Scientist: The target is bS6, a protein of the small ribosomal subunit, from Chloroflexota. Our binder is a nanobody, and both chains are numbered sequentially.

The target sequence: MDQIRKYELVMAITPMSNEDEINSVLEKIESYINKNGGELTERDNWGIKRLSYPIQKSNEGNYVRTLFSLQASAVKELEVMLNLTEEVLLHMVSKV

The starting nanobody: EVQLVESGGGLVQAGGSLRLSCVASGIPISKKAMAWYRQPPGNERDWVATIFRERTKYADSVKGRFTVSRDNAKNTLYLQMNSLEPEDTATYYCWDFKHRIWGQGTLVTVSS

Computed backbone of the complex, before any changes:
């Protein structure tokens, strides 16, 4: 039986995205979580930060942290969706 | 399998122009966040310009002189460089943010 577990998603959205594009990404994630029996519990917009990859001084991202519950089997598909989302430069999903 | 190949570099006099190309293979570049960087001799790589969809952003040192663009049909990113200065001398690299890959670079030398 697949269990609901708690996760943290941290993602960097390109600073080149406008507000509508950012909101569309956030809504897509929430919709996916809800559709798959999960629940978004918290969302923090950390704002513009430099990407952790050390090559570029001006390579910033708008970091968003999301706490949510979801079936463990649905997390892999969420990560595939994020990989296909052009606004999302990187993401990390961790169990909490 | 994913490759970026820069070309178009060379020797040019100050005030001149060059157009650099970055041909991508293994991935489509349309809509992607991509950038040009440059590495002056003996220095770190510096950001030059970024393109995402139809939006562009430039380093202050190149604003008004350089233009980034892409041709989706040719899967090619361009950097048009005008009013070149000796300080623009560098190896120029294209960068794919999502796959985090560099091309091999193309050398631009601007003589006075």
């Amino acid at each position: 039986m697949d269990q609901i577990r708690k996760y943290e998603l941290v993602m960097a959205i390109t600073p080149m995205s406008n507000e509508d594009e950012i909101n569309s990404v956030l809504e897509k994630i929430e919709s996916y979580i809800n559709k798959n029996g999960g629940e978004l519990t918290e969302r923090d917009n950390w704002g513009i930060k430099r990407l952790s990859y050390p090559i570029q001084k001006s390579n910033e991202g708008n970091y968003v942290r999301t706490l949510f519950s979801l079936q463990a089997s649905a997390v892999k598909e969420l990560e595939v969706m994020l990989n296909l989302t052009e606004e999302v430069l990187l993401h990390m999903v961790s169990k909490v | 399998e994913v490759q970026l190949v820069e070309s178009g570099g060379g020797l040019v006099q100050a005030g001149g122009s060059l157009r650099l190309s970055c041909v991508a293979s293994g991935i489509p570049i349309s809509k992607k966040a991509m950038a040009w960087y440059r590495q002056p001799p003996g220095n770190e790589r510096d950001w030059v310009a970024t393109i995402f969809r139809e939006r562009t952003k430039y380093a202050d040192s190149v604003k008004g002189r350089f233009t980034v663009s892409r041709d989706n049909a040719k899967n090619t990113l361009y950097l048009q460089m005008n009013s070149l200065e000796p300080e623009d001398t560098a190896t120029y690299y294209c960068w794919d943010f999502k796959h985090r890959i560099w091309g091999q670079g193309t050398l631009v030398t601007v003589s006075s």

Where is the site?

Colleague: Mostly on two target loops, Thr14 to Asn18 and Thr85 to Val88, with Glu21 and Leu89 nearby. It mixes acidic side chains with nonpolar ones such as Met16. Nothing here is measured in a lab: structures and outcomes alike come from a prediction model.

Scientist: The first round is A33V/R55I. The binder's Ala33, in CDR1, grazes the target's Leu89. Its Arg55, in CDR2, forms a salt bridge with Glu21 and a hydrogen bond to the Met16 backbone. What happens?

Colleague: The modelled interaction gets much weaker, with no reliable pose. Isoleucine's side chain can make neither polar contact, a plausible cause, though the two swaps aren't separated.

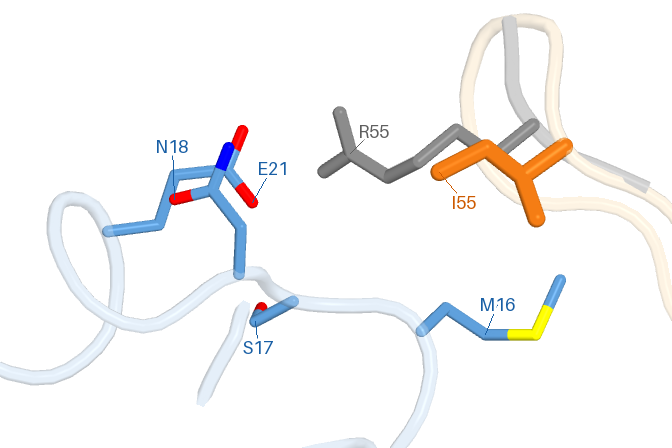
R55I near the target's Met16 and Glu21, with the old side chain gray, the new one orange and target residues blue. In every panel, a dashed line is a polar contact in that particular model; the description keeps to bonds found in a majority of the models.

Scientist: The template, our best design so far, is still the start. What about R55K/R100K? Arg55 bridges to Glu21, while Arg100, in CDR3, brushes the target's Tyr53 and Leu90.

Colleague: It falls far behind in the prediction, without a dependable pose. Both charges survive, so arginine's reach or its forked hydrogen-bonding tip may matter.

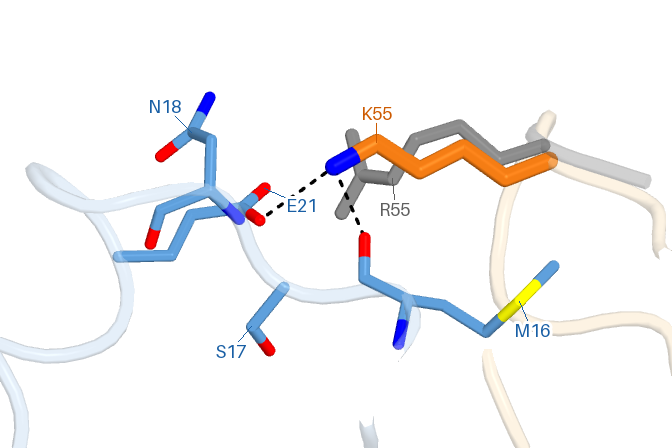
R55K beside the target's Met16, Asn18 and Glu21.

Scientist: And F52L/R55N? Besides Arg55's polar contacts, this involves Phe52 of CDR2, which rests against the target's Thr14, Met16, Ser17, Glu86 and Glu87.

Colleague: Predicted affinity decreases sharply, and the placement is uncertain. Leucine lacks the broad ring that spans both loops, and asparagine lacks the charge. Either could be responsible.

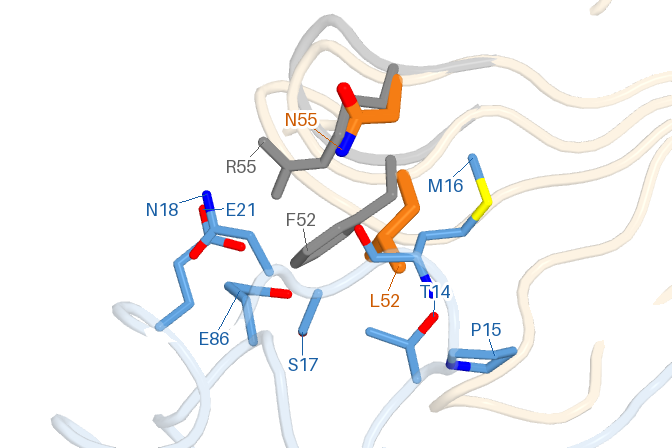
F52L/R55N laid onto the template's pose, near the target's Thr14, Met16 and Glu21.

Scientist: Next is A33V/H99R. Ala33 just reaches Leu89, and His99, in CDR3, has no lasting target contact.

Colleague: This is predicted to bind better and becomes the template. Val33 lies against Thr14, Arg99 forms a salt bridge with Glu86, and the binder's Thr50 meets Met16. Lys32 gives up its own bridge to Glu86, and Phe52 leaves that residue too. Fuller packing or the new charge pairing could explain the gain. Valine's acceptance also points to R55I as the first round's problem.

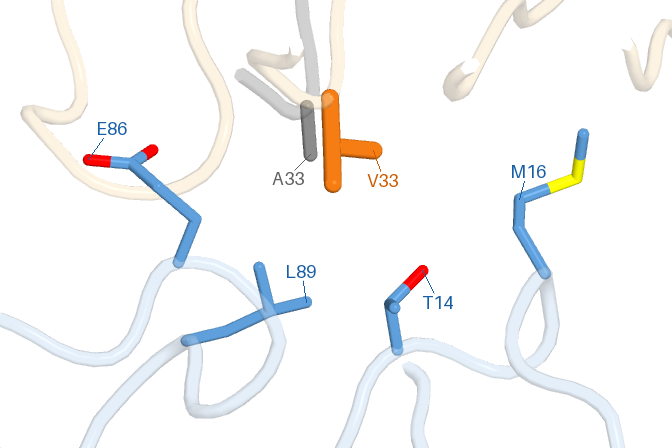
A33V among the target's Thr14, Met16, Glu86 and Leu89.

Scientist: On that template, how does F52A/R100S do? Phe52 covers Thr14, Met16, Ser17 and Glu87, while Arg100 only skims Leu90.

Colleague: It is far inferior by the score, and no convincing complex forms. I suspect the missing ring, since alanine would leave a gap between the loops.

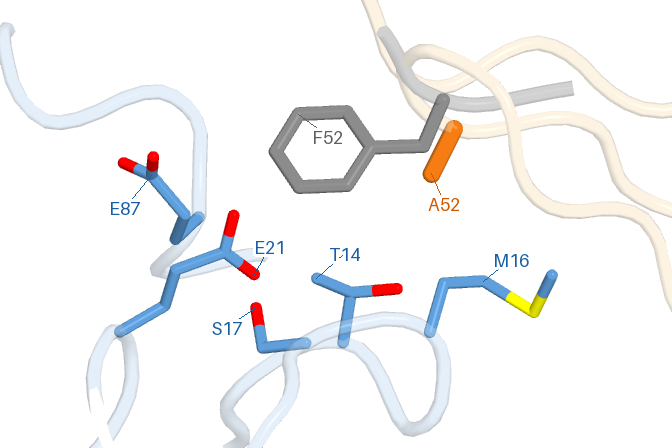
F52A facing the target's Thr14, Met16, Ser17 and Glu87.

Scientist: Then F52L/R100K, changing the same central ring and the same light contact with Leu90?

Colleague: Predicted binding is much worse, with no trustworthy pose. Leucine stays nonpolar and lysine stays positive, so shape may count for more than general character.

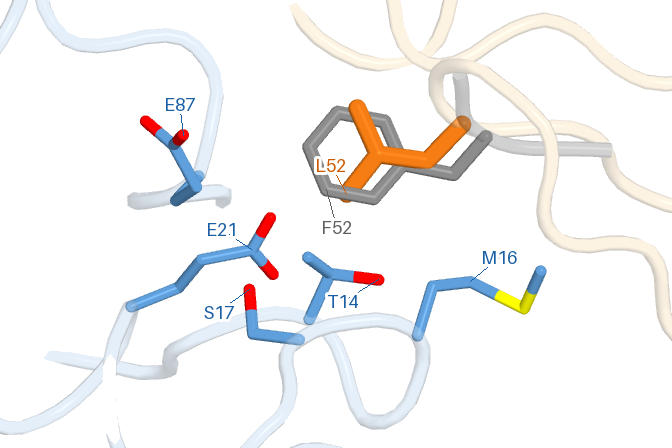
F52L near the target's Thr14, Met16 and Glu87.

Scientist: What of K32R/F52M? Lys32, in CDR1, now only brushes Glu86, and Phe52 touches both loops.

Colleague: The modelled interaction weakens greatly and the docking is unresolved. Flexible methionine may be a poor substitute for a rigid, flat ring, though Arg32 could contribute.

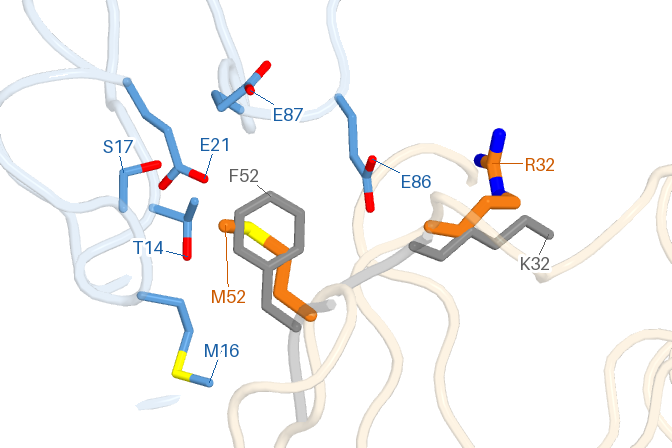
F52M and K32R beside the target's Met16, Glu86 and Glu87.

Scientist: Consider F52L/R100Y, replacing the ring against Met16 and the arginine at the edge of Leu90.

Colleague: That comes out far behind in the prediction, lacking a settled pose. Leu52 has now fared badly with three different partners, which makes it the likely cause.

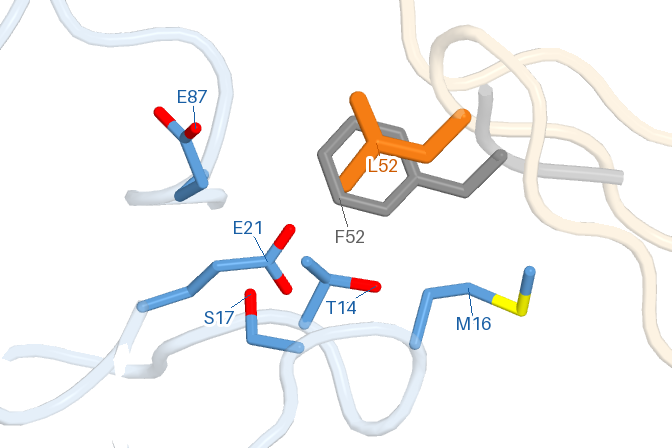
F52L with the target's Thr14, Met16, Ser17 and Glu87.

Scientist: How about F52N/T56W? Phe52 sits against Met16 and its neighbours, and Thr56, also in CDR2, grazes Met16.

Colleague: A large decrease in predicted affinity, and no reliable placement. Small, polar asparagine probably cannot replace the ring's packing, and tryptophan might crowd the loop.

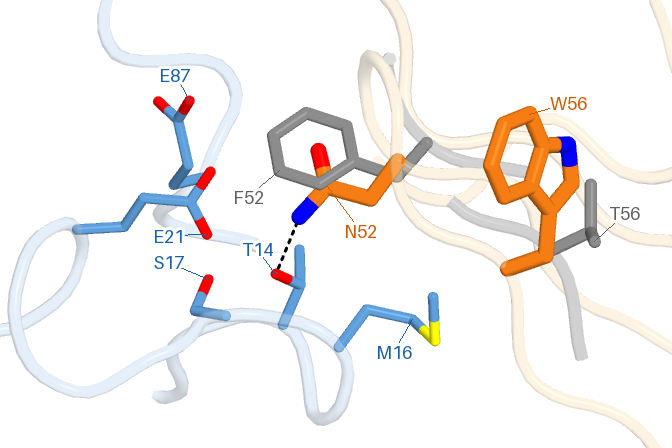
F52N and T56W near the target's Thr14, Met16 and Ser17.

Scientist: Now R53K/R55G. Arg53, in CDR2, forms salt bridges with Glu21 and Glu87. Arg55 shares Glu21 and contacts Met16.

Colleague: It is predicted to bind much worse, with the pose left uncertain. Shortening one arginine and removing the other plausibly undoes their joint hold on these acids.

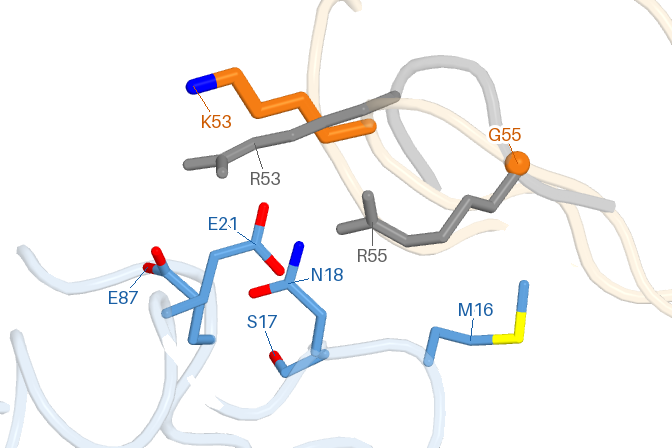
R55G and R53K laid onto the template's pose, near the target's Met16, Glu21 and Glu87.

Scientist: And K31E/K57R? Lys31, in CDR1, is in faint contact with Glu86, and Lys57, in CDR2, leans on Met16.

Colleague: The modelled interaction gets stronger, so both swaps carry forward. Arg57 keeps Met16 and adds a salt bridge to the target's Glu60, while Glu31 remains marginal. Lys32 settles against Glu86, Val33 makes a backbone hydrogen bond to it, and the binder's Lys98 rests on Val88. The benefit may be spread across these contacts, and neither swap is isolated.

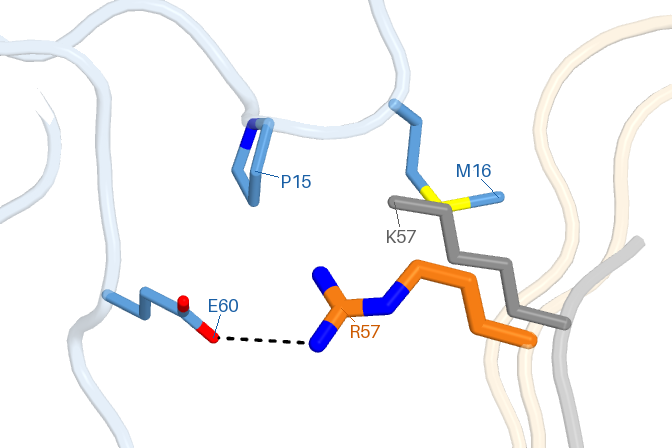
K57R beside the target's Pro15, Met16 and Glu60.

Scientist: What does R55Y/R57Y do? These arginines both contact Met16, and they bridge to Glu21 and Glu60 respectively.

Colleague: By the score it is greatly inferior, with no credible pose. Two positive charges facing an acidic surface disappear together, a likely cost.

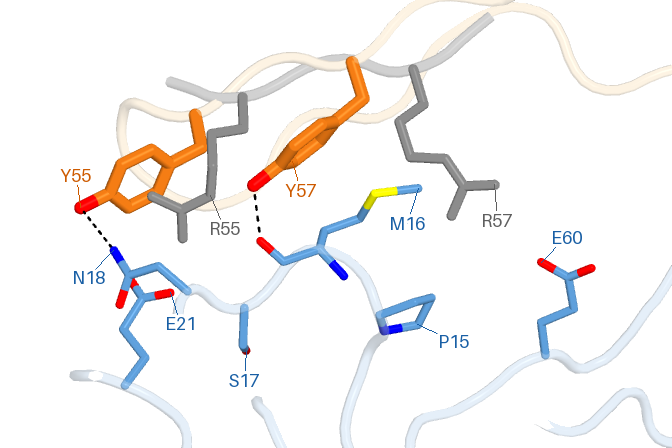
R55Y and R57Y near the target's Met16, Glu21 and Glu60.

Scientist: Take V33L/R57Y. Val33 touches Thr14 and Leu89 and has its backbone bond to Glu86. Arg57 contacts Met16 and Glu60.

Colleague: Predicted affinity is about unchanged, and the template stays. Leu33 keeps Thr14 and the backbone bond, trading Leu89 for Met16. Tyr57 still lies on Met16 but loses the bridge. Phe52 shifts from Thr14 to Glu86, and the binder's Phe97 from Leu89 to Ile55. The Glu60 bridge therefore looks dispensable, which casts suspicion on R55Y in the previous round.

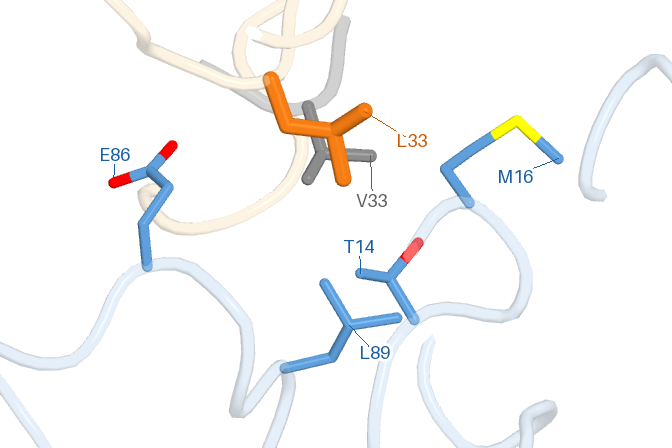
V33L among the target's Thr14, Met16, Glu86 and Leu89.

Scientist: Next, F52T/R57K. Phe52 lies across Thr14, Met16 and Glu87, and Arg57 has its Met16 and Glu60 contacts.

Colleague: It trails far behind in the prediction, with no firm pose. Earlier templates docked with Lys57, so the small threonine at 52 is the likelier problem.

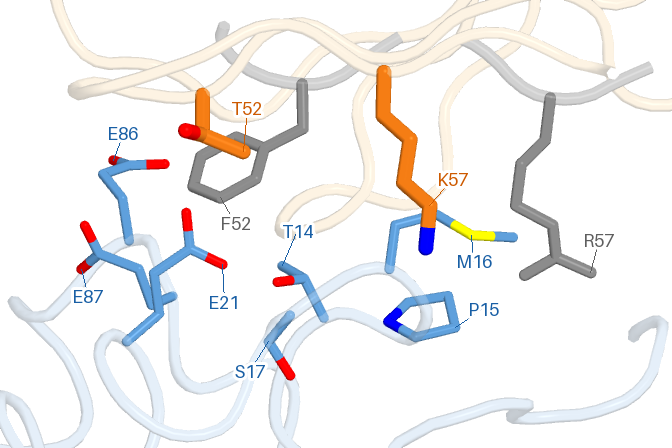
F52T and R57K near the target's Thr14, Met16 and Glu87.

Scientist: What about F52G/R55P, which replaces the ring between the loops and the arginine linking Met16 and Glu21?

Colleague: The modelled interaction is far weaker and cannot be placed with confidence. Beyond losing those side chains, CDR2 may be distorted by flexible glycine and rigid proline.

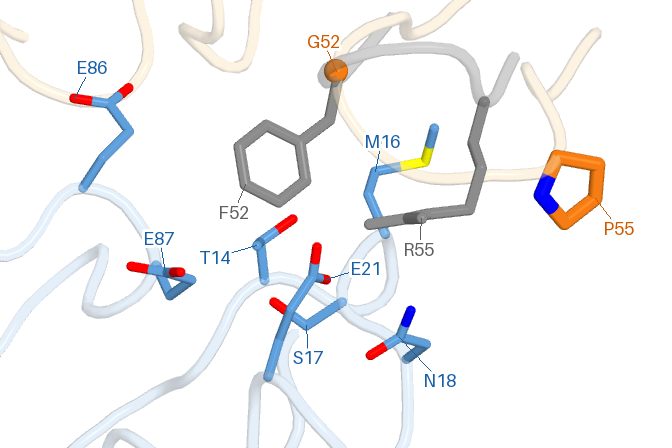
F52G and R55P laid onto the template's pose, near the target's Met16, Glu21 and Glu87.

Scientist: And K32S/R99K? Lys32 rests against Glu86, and Arg99 forms a salt bridge with it.

Colleague: Predicted affinity decreases, though the complex holds. Ser32 hardly reaches Glu86, Lys99 finds no stable contact, and Val33 loses its backbone bond. A looser hold on Glu86 probably explains it.

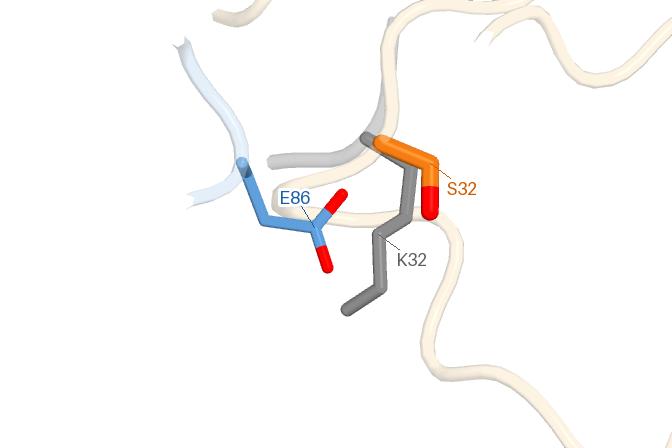
K32S beside the target's Glu86.

Scientist: How does F97G/R100L fare? Phe97, in CDR3, sits on Leu89, and Arg100 now hydrogen-bonds to the target's Asn59.

Colleague: It is predicted to bind far worse. Gly97 makes no lasting contact, Leu100 merely grazes Gln56, and the Glu86 bridge passes from Arg99 to Lys32. Uncovering Leu89, losing the hydrogen bond or loosening CDR3 could each contribute.

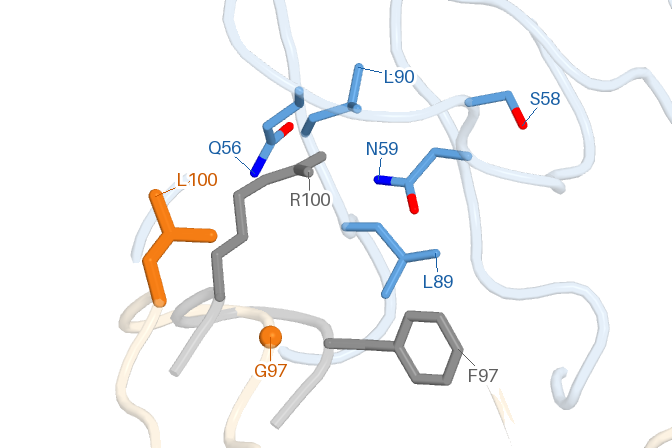
R100L and F97G near the target's Gln56, Asn59 and Leu89.

Scientist: Then T56I/F97V? Thr56 skims Met16, and Phe97 lies against Leu89.

Colleague: This comes out ahead in the prediction and is the new template. Ile56 still only skims Met16, and Val97 keeps Leu89. Arg53 now lies along Glu21, Arg55 reaches Asn18, and Lys98 shifts its packing from Val88 to Leu89. A compact nonpolar residue at 97 may let its neighbours settle closer, but the credit belongs to the pair.

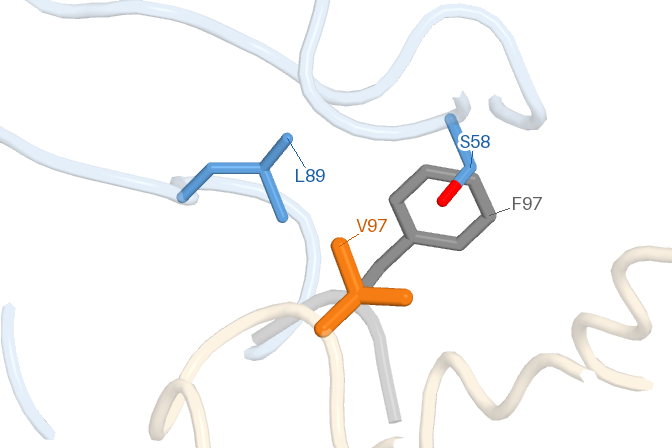
F97V beside the target's Ser58 and Leu89.

Scientist: What about R55S/R99N? Arg55 contacts the Met16 backbone, Asn18 and Glu21, and Arg99 bridges to Glu86.

Colleague: The modelled interaction gets weaker. Ser55 keeps the hydrogen bond to Met16 but loses the other contacts. Asn99 has no steady partner, and Lys32 takes over Glu86. Phe52 also leaves Ser17, and Lys98 leaves Leu89. The arginines' lost bridges probably cost something, yet this template can dock without Arg55.

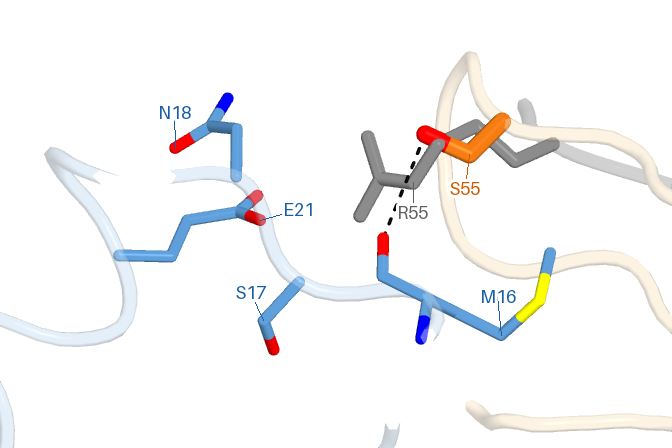
R55S near the target's Met16, Asn18 and Glu21.

Scientist: Which design is best overall?

Colleague: The one carrying K31E/A33V/T56I/K57R/F97V/H99R. It is predicted to bind far better than the start, with a confidently modelled interface.

Its sequence: EVQLVESGGGLVQAGGSLRLSCVASGIPISEKVMAWYRQPPGNERDWVATIFRERIRYADSVKGRFTVSRDNAKNTLYLQMNSLEPEDTATYYCWDVKRRIWGQGTLVTVSS

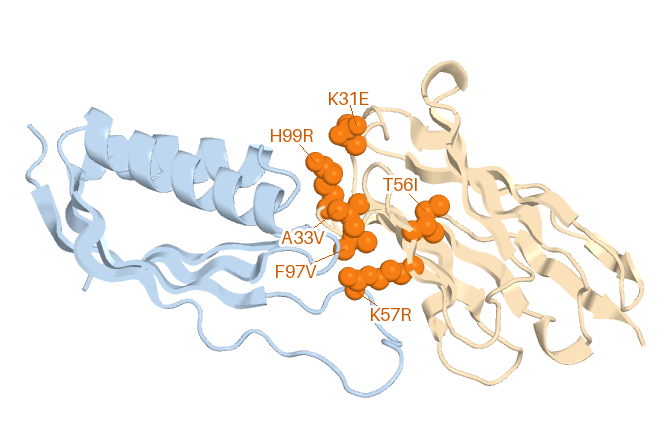
The whole final complex, with the target pale blue, the binder pale orange and side chains that differ from the start as orange spheres.

Scientist: So what does this target want from a binder?

Colleague: The predictions favor a nonpolar centre bordered by positive side chains. On the binder, that means phenylalanine at 52 spanning the target's two loops, arginines at 53 and 55 for Glu21 and Glu87, and arginine at 99, with Lys32 nearby, for Glu86. Valine or leucine at 33 covers Thr14, and valine suits 97 against Leu89. Position 57 accepts several large side chains on Met16, and the final model lacks the Glu60 bridge. Lys98, never swapped, hydrogen-bonds to the backbone of the target's Leu82, Thr85 and Val88.

The predictions disfavor nonaromatic residues at 52, replacing Arg55 or Arg99 even with lysine, and stripping 97 to glycine alongside the loss of Arg100. The binder's Asp96 remains close to the like-charged Glu86, an untested liability. Since every round pairs two swaps, these preferences for single positions are inferences.